# Mutating a nanobody against prefoldin subunit alpha

The target is prefoldin subunit alpha from Thermoprotei, or possibly one domain of it: MRTLASSTERETRERLTAEYAVVSQLAEEIRRQIDLLTSAIDEIATTRAALKEVEKLSGGEEMLVSLGSSVMIRVSYKKADKVLVRVGNDVVVEKSMEDAFEYLNEQEKNLRQTLERRSAEYQNVISRLAEIEKALRGRQSVQ

The starting binder is a 113-residue nanobody: DVQLQASGGGSVQAGGSLRLSCVASQNVSSFYAMGWYRQVPGSQRERVALIVKKILIYAGSVEGRFTISRDNAKNSIYLQMNNLKPEDSAVYYCRAAKDGVYWGQGTQVTVSS

In silico complex, binder last:
């Protein structure tokens, strides 16, 4: 047998449970975006390191370039003053080493700003999940 | 702080082989670049072989004879040196780059004719 207070309590629990599900989905999406941003930042860092090593090369070095499926070919590095940088979808430009480093630094800066924003959003969403969970736990002990 | 420990040097006749090892105190997958350099007395260290991302890079003087590799499970990189020549005699150093540049202590390779 249910009283009016018991029926209202069940409706509140159902609302909180539904909100928890929605907020959980938002948290997962933000986490996925954070993971993608973190991977992109790491890729820029490794590209910068690679470019620094290439800058030190004299020319004539042997490089092994993968074709995929465990097959590589040998190539000889020809030193050049500029490198090719992809700056948009199917847009490739030549840049000096200095300009290429500057491009990489700016791309990293932009990604880190976005990552900071998404991280703050994630913390807010996680805090809301904790509030809902606490509210649901407290209502389980209302007797 | 990163520590690198190189080993596997020794004396070998020309045409022989040696395998150098370099063990890192931290996960080797976290380094942007790792490789081997060598030095004879009175000269500067010269680059022998590098791993930079997915690219393997070798000095022309060792083309086709040396192979660099990485084993993340053992926190190690290796240099397989085949068909050794007296000109390959040197102290070999491993190098890693992460938030700075780190060098291992050298291991002597001596190739006699």
């Amino acid at each position: 047998m249910r009283t009016l207070a018991s029926s209202t309590e069940r409706e509140t629990r159902e609302r909180l449970t539904a909100e928890y599900a929605v907020v959980s989905q938002l948290a997962e999406e933000i986490r996925r975006q954070i993971d993608l941003l973190t991977s992109a930042i790491d890729e820029i860092a490794t590209t910068r390191a690679a470019l620094k090593e290439v800058e030190k090369l004299s020319g004539g070095e042997e490089m092994l370039v993968s074709l995929g499926s465990s097959v590589m070919i040998r190539v000889s590095y020809k030193k050049a003053d500029k490198v090719l940088v992809r700056v948009g979808n199917d847009v490739v430009v030549e840049k000096s080493m200095e300009d290429a480093f500057e491009y990489l630094n700016e791309q990293e800066k932009n990604l880190r700003q976005t990552l900071e924003r998404r991280s703050a959003e994630y913390q807010n969403v996680i805090s809301r999940l904790a509030e809902i969970e606490k509210a649901l736990r407290g209502r389980q002990s209302v007797q | 702080d990163v520590q690198l420990q190189a080993s596997g040097g020794g004396s070998v006749q020309a045409g022989g082989s040696l395998r150098l090892s370099c063990v890192a105190s931290q996960n080797v997958s976290s380094f942007y670049a790792m490789g081997w350099y060598r030095q004879v007395p009175g000269s500067q260290r010269e680059r022998v072989a590098l791993i930079v991302k997915k690219i393997l890079i070798y000095a022309g003087s060792v083309e086709g004879r040396f192979t660099i590799s990485r084993d993340n499970a053992k926190n190690s990189i290796y240099l397989q040196m085949n068909n050794l020549k007296p000109e390959d005699s040197a102290v070999y150093y491993c190098r890693a780059a992460k938030d700075g540049v780190y060098w291992g202590q050298g291991t002597q390779v001596t190739v006699s004719s």

The site combines a helical stretch of the target, from Glu43 to Lys56, with a strand running from Glu61 to Leu64. The nanobody's CDR2 loop pairs with that strand backbone to backbone, while its Arg47, Lys53 and Arg95 form salt bridges with target glutamates. Residues are numbered sequentially along each chain, not by an antibody scheme.

All structures and effects here are unverified predictions from a structural model. Each design is made from the best one so far, called the template.

## Tyr32 to His

Changing Tyr32 to His in CDR1 leaves the ranking about level, so the template stays. Both rings rest against target Ala45, Thr46 and Ala49. Histidine gains a hydrogen bond to Thr46 while binder Lys53 loses its own, which may amount to an even trade.

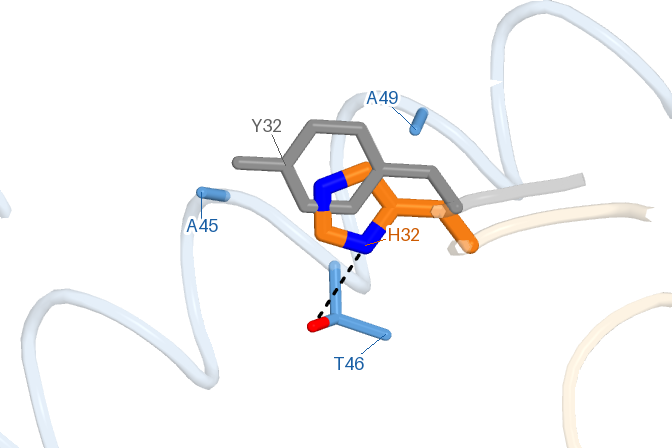
Tyr32 to His, with the old side chain in gray, the new one in orange, and target Ala45, Thr46 and Ala49 in blue. Throughout, dashed lines are the polar contacts of just the one model drawn; only those that persist from model to model count as bonds in the text.

## Tyr58 to Asn and Arg95 to Thr

Together, Tyr58 to Asn in CDR2 and Arg95 to Thr in CDR3 are predicted to destabilize the complex greatly. In the template, Tyr58 covers target Leu64 and makes a backbone hydrogen bond with Glu62, while Arg95 pairs with target Glu53. The variant cannot be placed reliably, and lost packing, lost charge or both could be responsible.

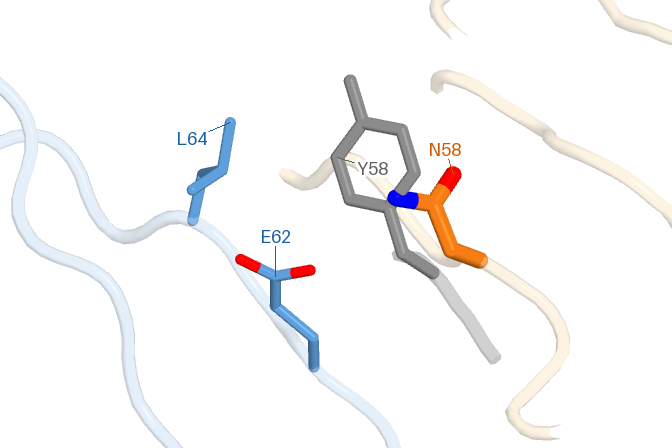
Tyr58 to Asn beside target Glu62 and Leu64.

## Val52 to Arg and Tyr58 to His

With Val52 to Arg and Tyr58 to His, both in CDR2, the design ranks far lower and has no dependable binding geometry. Val52 normally sits against target Ala50 and Glu53. A long, charged arginine may fit poorly there, though histidine could also be a weaker partner for target Leu64.

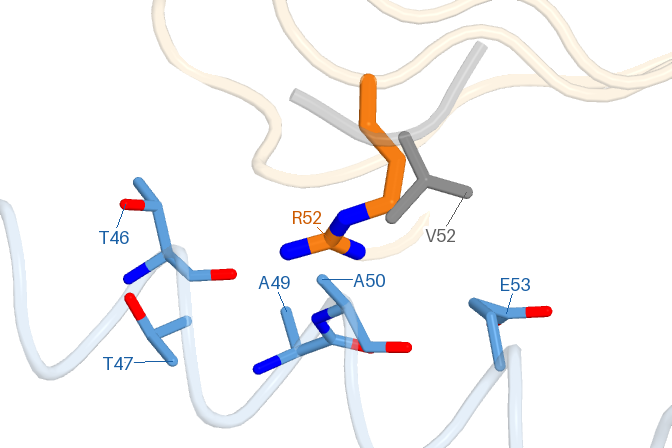
Val52 to Arg, laid onto the template's pose, with target Thr46, Thr47, Ala49, Ala50 and Glu53.

## Lys53 to Pro and Leu56 to Ala

The CDR2 pair Lys53 to Pro and Leu56 to Ala ranks far below the template. Proline cannot reproduce lysine's salt bridge to target Glu43 or its side-chain hydrogen bonding near Thr46 and Thr47. Alanine offers target Leu64 less nonpolar surface than leucine does. Either loss could matter, and the new arrangement is too uncertain to interpret.

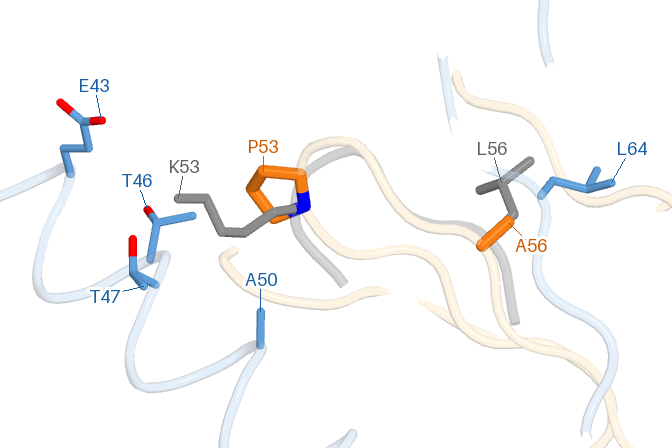
Lys53 to Pro and Leu56 to Ala with target Glu43, Thr46, Thr47, Ala50 and Leu64.

## Arg95 to Leu

On its own, Arg95 to Leu is predicted to destabilize the complex severely. Leucine cannot form a salt bridge with target Glu53, and no trustworthy pose emerges. That attraction apparently outweighs any repulsion between the arginine and nearby target Lys56.

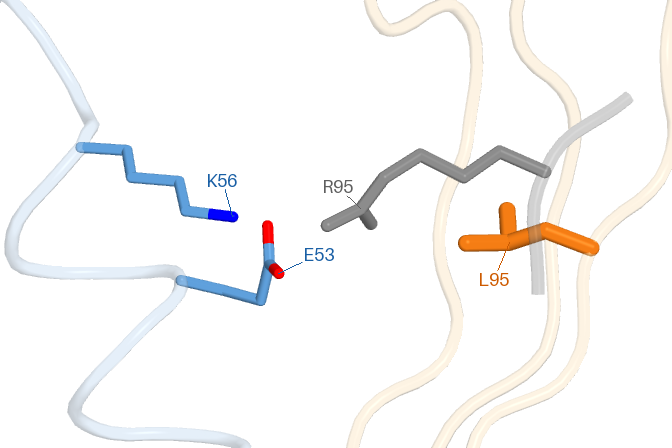
Arg95 to Leu near target Glu53 and Lys56.

## Ile57 to Leu

Mutating the binder's Ile57 to Leu, in CDR2, lowers the ranking. Isoleucine nestles against the target's Leu57, Glu61 and Met63, whereas the variant's placement is uncertain. The two side chains are equal in size and similarly hydrophobic, so the position of the branch probably matters.

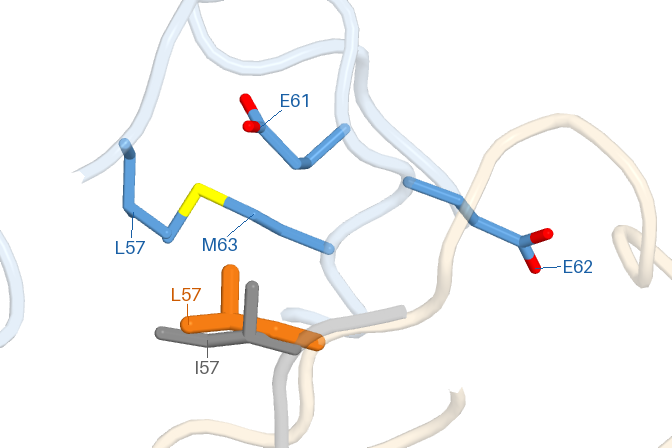
Binder Ile57 to Leu among target Leu57, Glu61, Glu62 and Met63.

## Lys53 to Asp, Ile57 to Asp and Tyr58 to Phe

Combining Lys53 to Asp, Ile57 to Asp and Tyr58 to Phe gives a design that ranks far lower, with no clear docking position. In the template's pose, one new aspartate would lie near target Glu43 and the other near Glu61 and Met63, making repulsion a plausible cause. The effect of removing tyrosine's hydroxyl cannot be separated out.

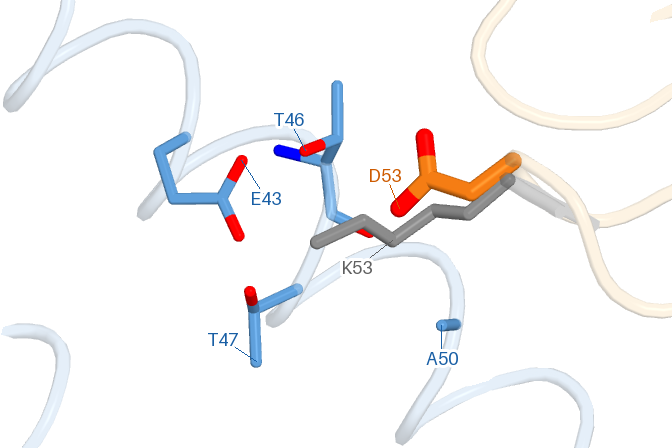
Lys53 to Asp, laid onto the template's pose, with target Glu43, Thr46, Thr47 and Ala50.

## Leu56 to Ile

Leu56 to Ile leaves predicted stability essentially unchanged, and the template stays. Isoleucine keeps the backbone hydrogen bond and packing with target Leu64 and also reaches Met72. Elsewhere, the binder's framework Arg47 loses touch with target Leu57.

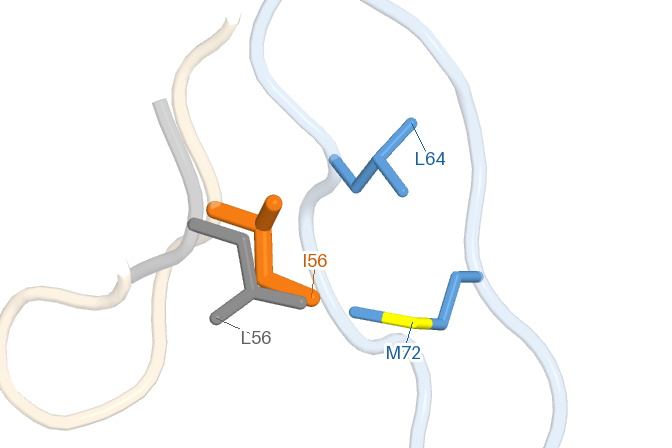
Leu56 to Ile beside target Leu64 and Met72.

## Val52 to Leu

Val52 to Leu is predicted to stabilize the complex, and this design becomes the template. Leucine meets the same target residues as valine, Ala50 and Glu53, while binder Arg47 no longer contacts target Leu57. The contacts alone do not explain the gain, but the extra carbon may fill the space against the helix more snugly.

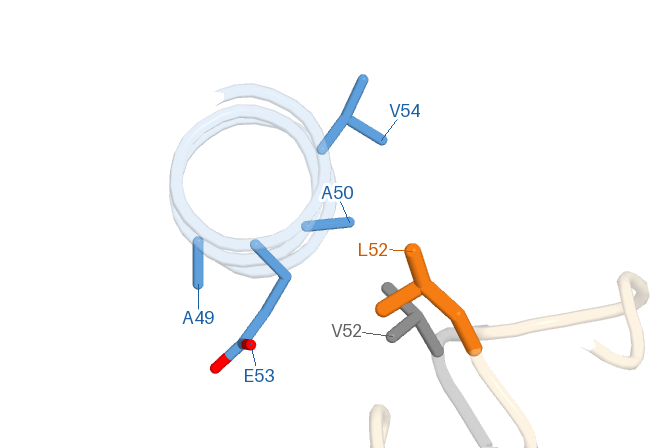
Val52 to Leu with target Ala49, Ala50, Glu53 and Val54.

## Tyr32 to His, Leu50 to Phe and Arg95 to Ser

A design carrying Tyr32 to His, Leu50 to Phe in CDR2 and Arg95 to Ser ranks lower than the new template. His32 keeps contact with target Thr46 and Ala49 but loses Ala50. Phe50 presses against target Glu53, which leucine only grazed.

Ser95 gives up the salt bridge to Glu53, and binder Arg47 takes it over, leaving target Glu61 and approaching the positive Lys56. That reshuffle may be costly, though the other mutations could contribute.

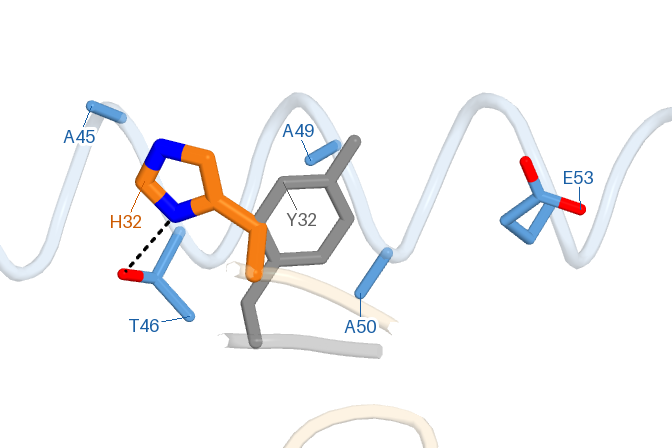
Tyr32 to His with target Ala45, Thr46, Ala49, Ala50 and Glu53.

## Leu52 to Tyr and Leu56 to Met

Leu52 to Tyr with Leu56 to Met is predicted to be strongly destabilizing, and the pose is unresolved. Tyrosine may be too bulky for leucine's place against target Ala50 and Glu53. The more flexible methionine might also sit less well on target Leu64 and Met72, both of which Leu56 touches in this template.

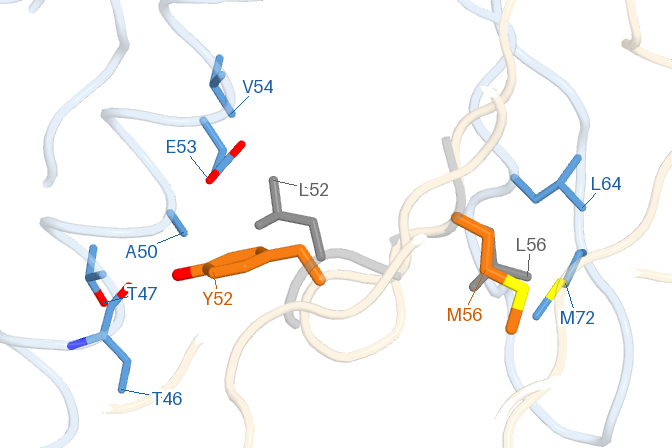
Leu52 to Tyr and Leu56 to Met, laid onto the template's pose, with target Thr46, Thr47, Ala50, Glu53, Val54, Leu64 and Met72.

## Tyr32 to Gln and Leu56 to Pro

The design with Tyr32 to Gln and Leu56 to Pro ranks far lower. Glutamine removes the aromatic ring lying on target Thr46, Ala49 and Ala50, and proline constrains the backbone where it pairs with target Leu64. With two changes and no reliable structure, neither can be singled out.

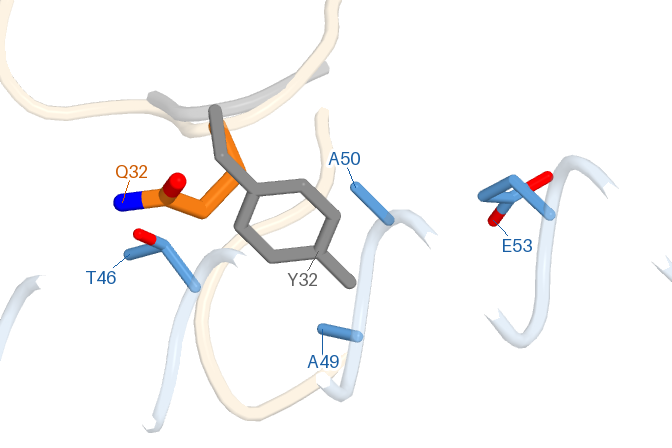
Tyr32 to Gln, laid onto the template's pose, with target Thr46, Ala49, Ala50 and Glu53.

## Leu56 to Ile and Ala97 to Ser

Pairing Leu56 to Ile with Ala97 to Ser in CDR3 ranks higher, and both mutations enter the template. Ile56 retains leucine's contacts with target Leu64 and Met72, and position 97 makes no lasting contact before or after.

The changes appear elsewhere. Binder Lys54 gains a backbone hydrogen bond with target Ser66, binder Ile55 meets Val65, and binder Tyr32 reaches Ala45, while Lys53 lets go of target Thr47 and Ala50. Longer strand pairing may explain the gain. Isoleucine alone was neutral on the earlier template, which hints at an indirect role for serine without isolating it.

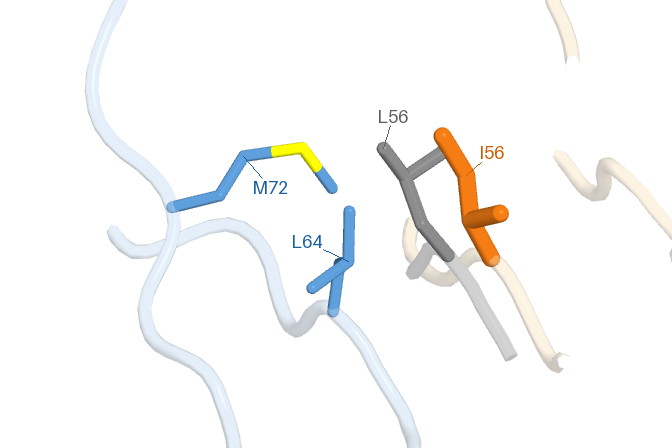
Leu56 to Ile with target Leu64 and Met72.

## Ile56 to Pro

Ile56 to Pro alone is predicted to destabilize the complex sharply. The nanobody adopts a different pose, in which position 56 loses its hydrogen bond to target Leu64 and its packing on Leu64 and Met72, and merely brushes target Tyr122 and Gln123. In this sequence context, proline may disfavor the loop shape needed for strand pairing.

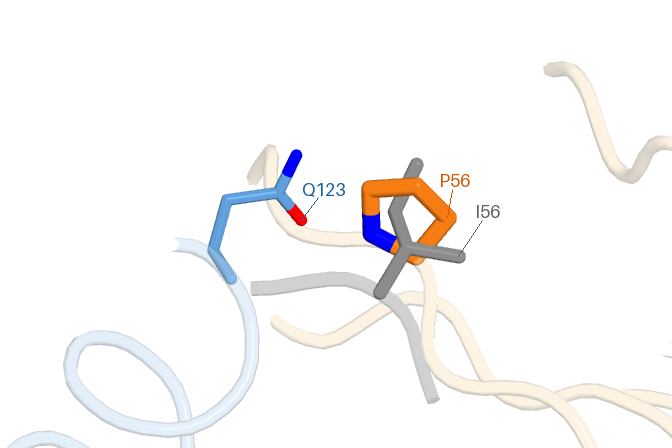
Ile56 to Pro, with the old binder laid onto the variant's pose, near target Gln123.

## Ile56 to Pro, Gly100 to Asp and Val101 to Thr

Ile56 to Pro, joined by Gly100 to Asp and Val101 to Thr in CDR3, is predicted to stabilize the complex, and all three are kept. Pro56 loses target Met72 but preserves the packing and backbone hydrogen bond with Leu64, presumably through its carbonyl, since proline has no amide hydrogen.

Binder Lys53 gains a salt bridge to target Glu43 and contact with Ala50, and trades packing on Thr46 for a hydrogen bond. Binder Tyr32 and Leu50 lose touch with target Ala45 and Glu53, respectively. Neither CDR3 position steadily contacts the target before or after, yet the pair reverses the outcome of proline alone, perhaps by altering loop conformation.

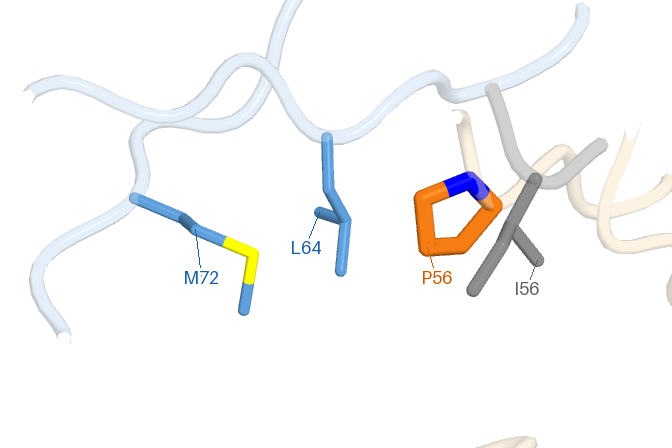
Ile56 to Pro with target Leu64 and Met72.

## The resulting nanobody

The best design carries Val52 to Leu, Leu56 to Pro, Ala97 to Ser, Gly100 to Asp and Val101 to Thr. It ranks far higher than the start, and its interface is predicted with moderate confidence.

Its sequence is: DVQLQASGGGSVQAGGSLRLSCVASQNVSSFYAMGWYRQVPGSQRERVALILKKIPIYAGSVEGRFTISRDNAKNSIYLQMNNLKPEDSAVYYCRASKDDTYWGQGTQVTVSS

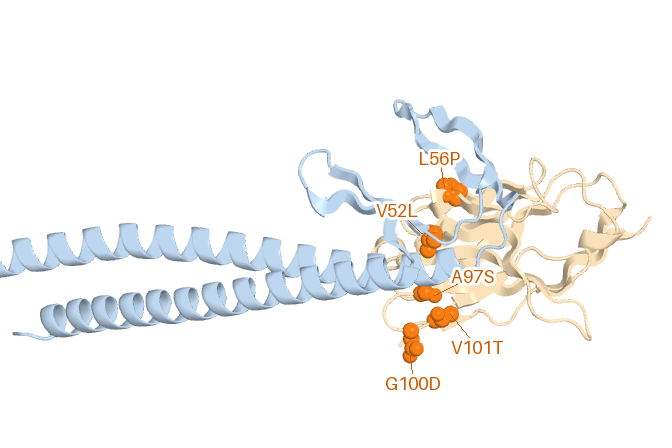
The whole final complex, with the target in pale blue, the binder in pale orange and the side chains that differ from the start as orange spheres.

## What this target wants

The predictions favor positive side chains facing the target's glutamates: binder Lys53 at Glu43, Arg47 at Glu61 and Arg95 at Glu53, the last supported by a single mutation. Against the helix, they favor a medium-sized aliphatic residue at binder position 52, with leucine ahead of valine, and accept tyrosine or histidine at 32.

Along the target strand, the favored design keeps backbone pairing through binder positions 56 and 58, with Ile55 and Ile57 on target Met63 and Tyr58 on Leu64. Position 56 accepts leucine or isoleucine, while proline ranks well only alongside Asp100 and Thr101.

The predictions argue against removing the charge at binder position 95 or swapping Ile57 for leucine. Arginine or tyrosine at 52 and aspartates at 53 and 57 also look risky, although that evidence comes only from combined mutations.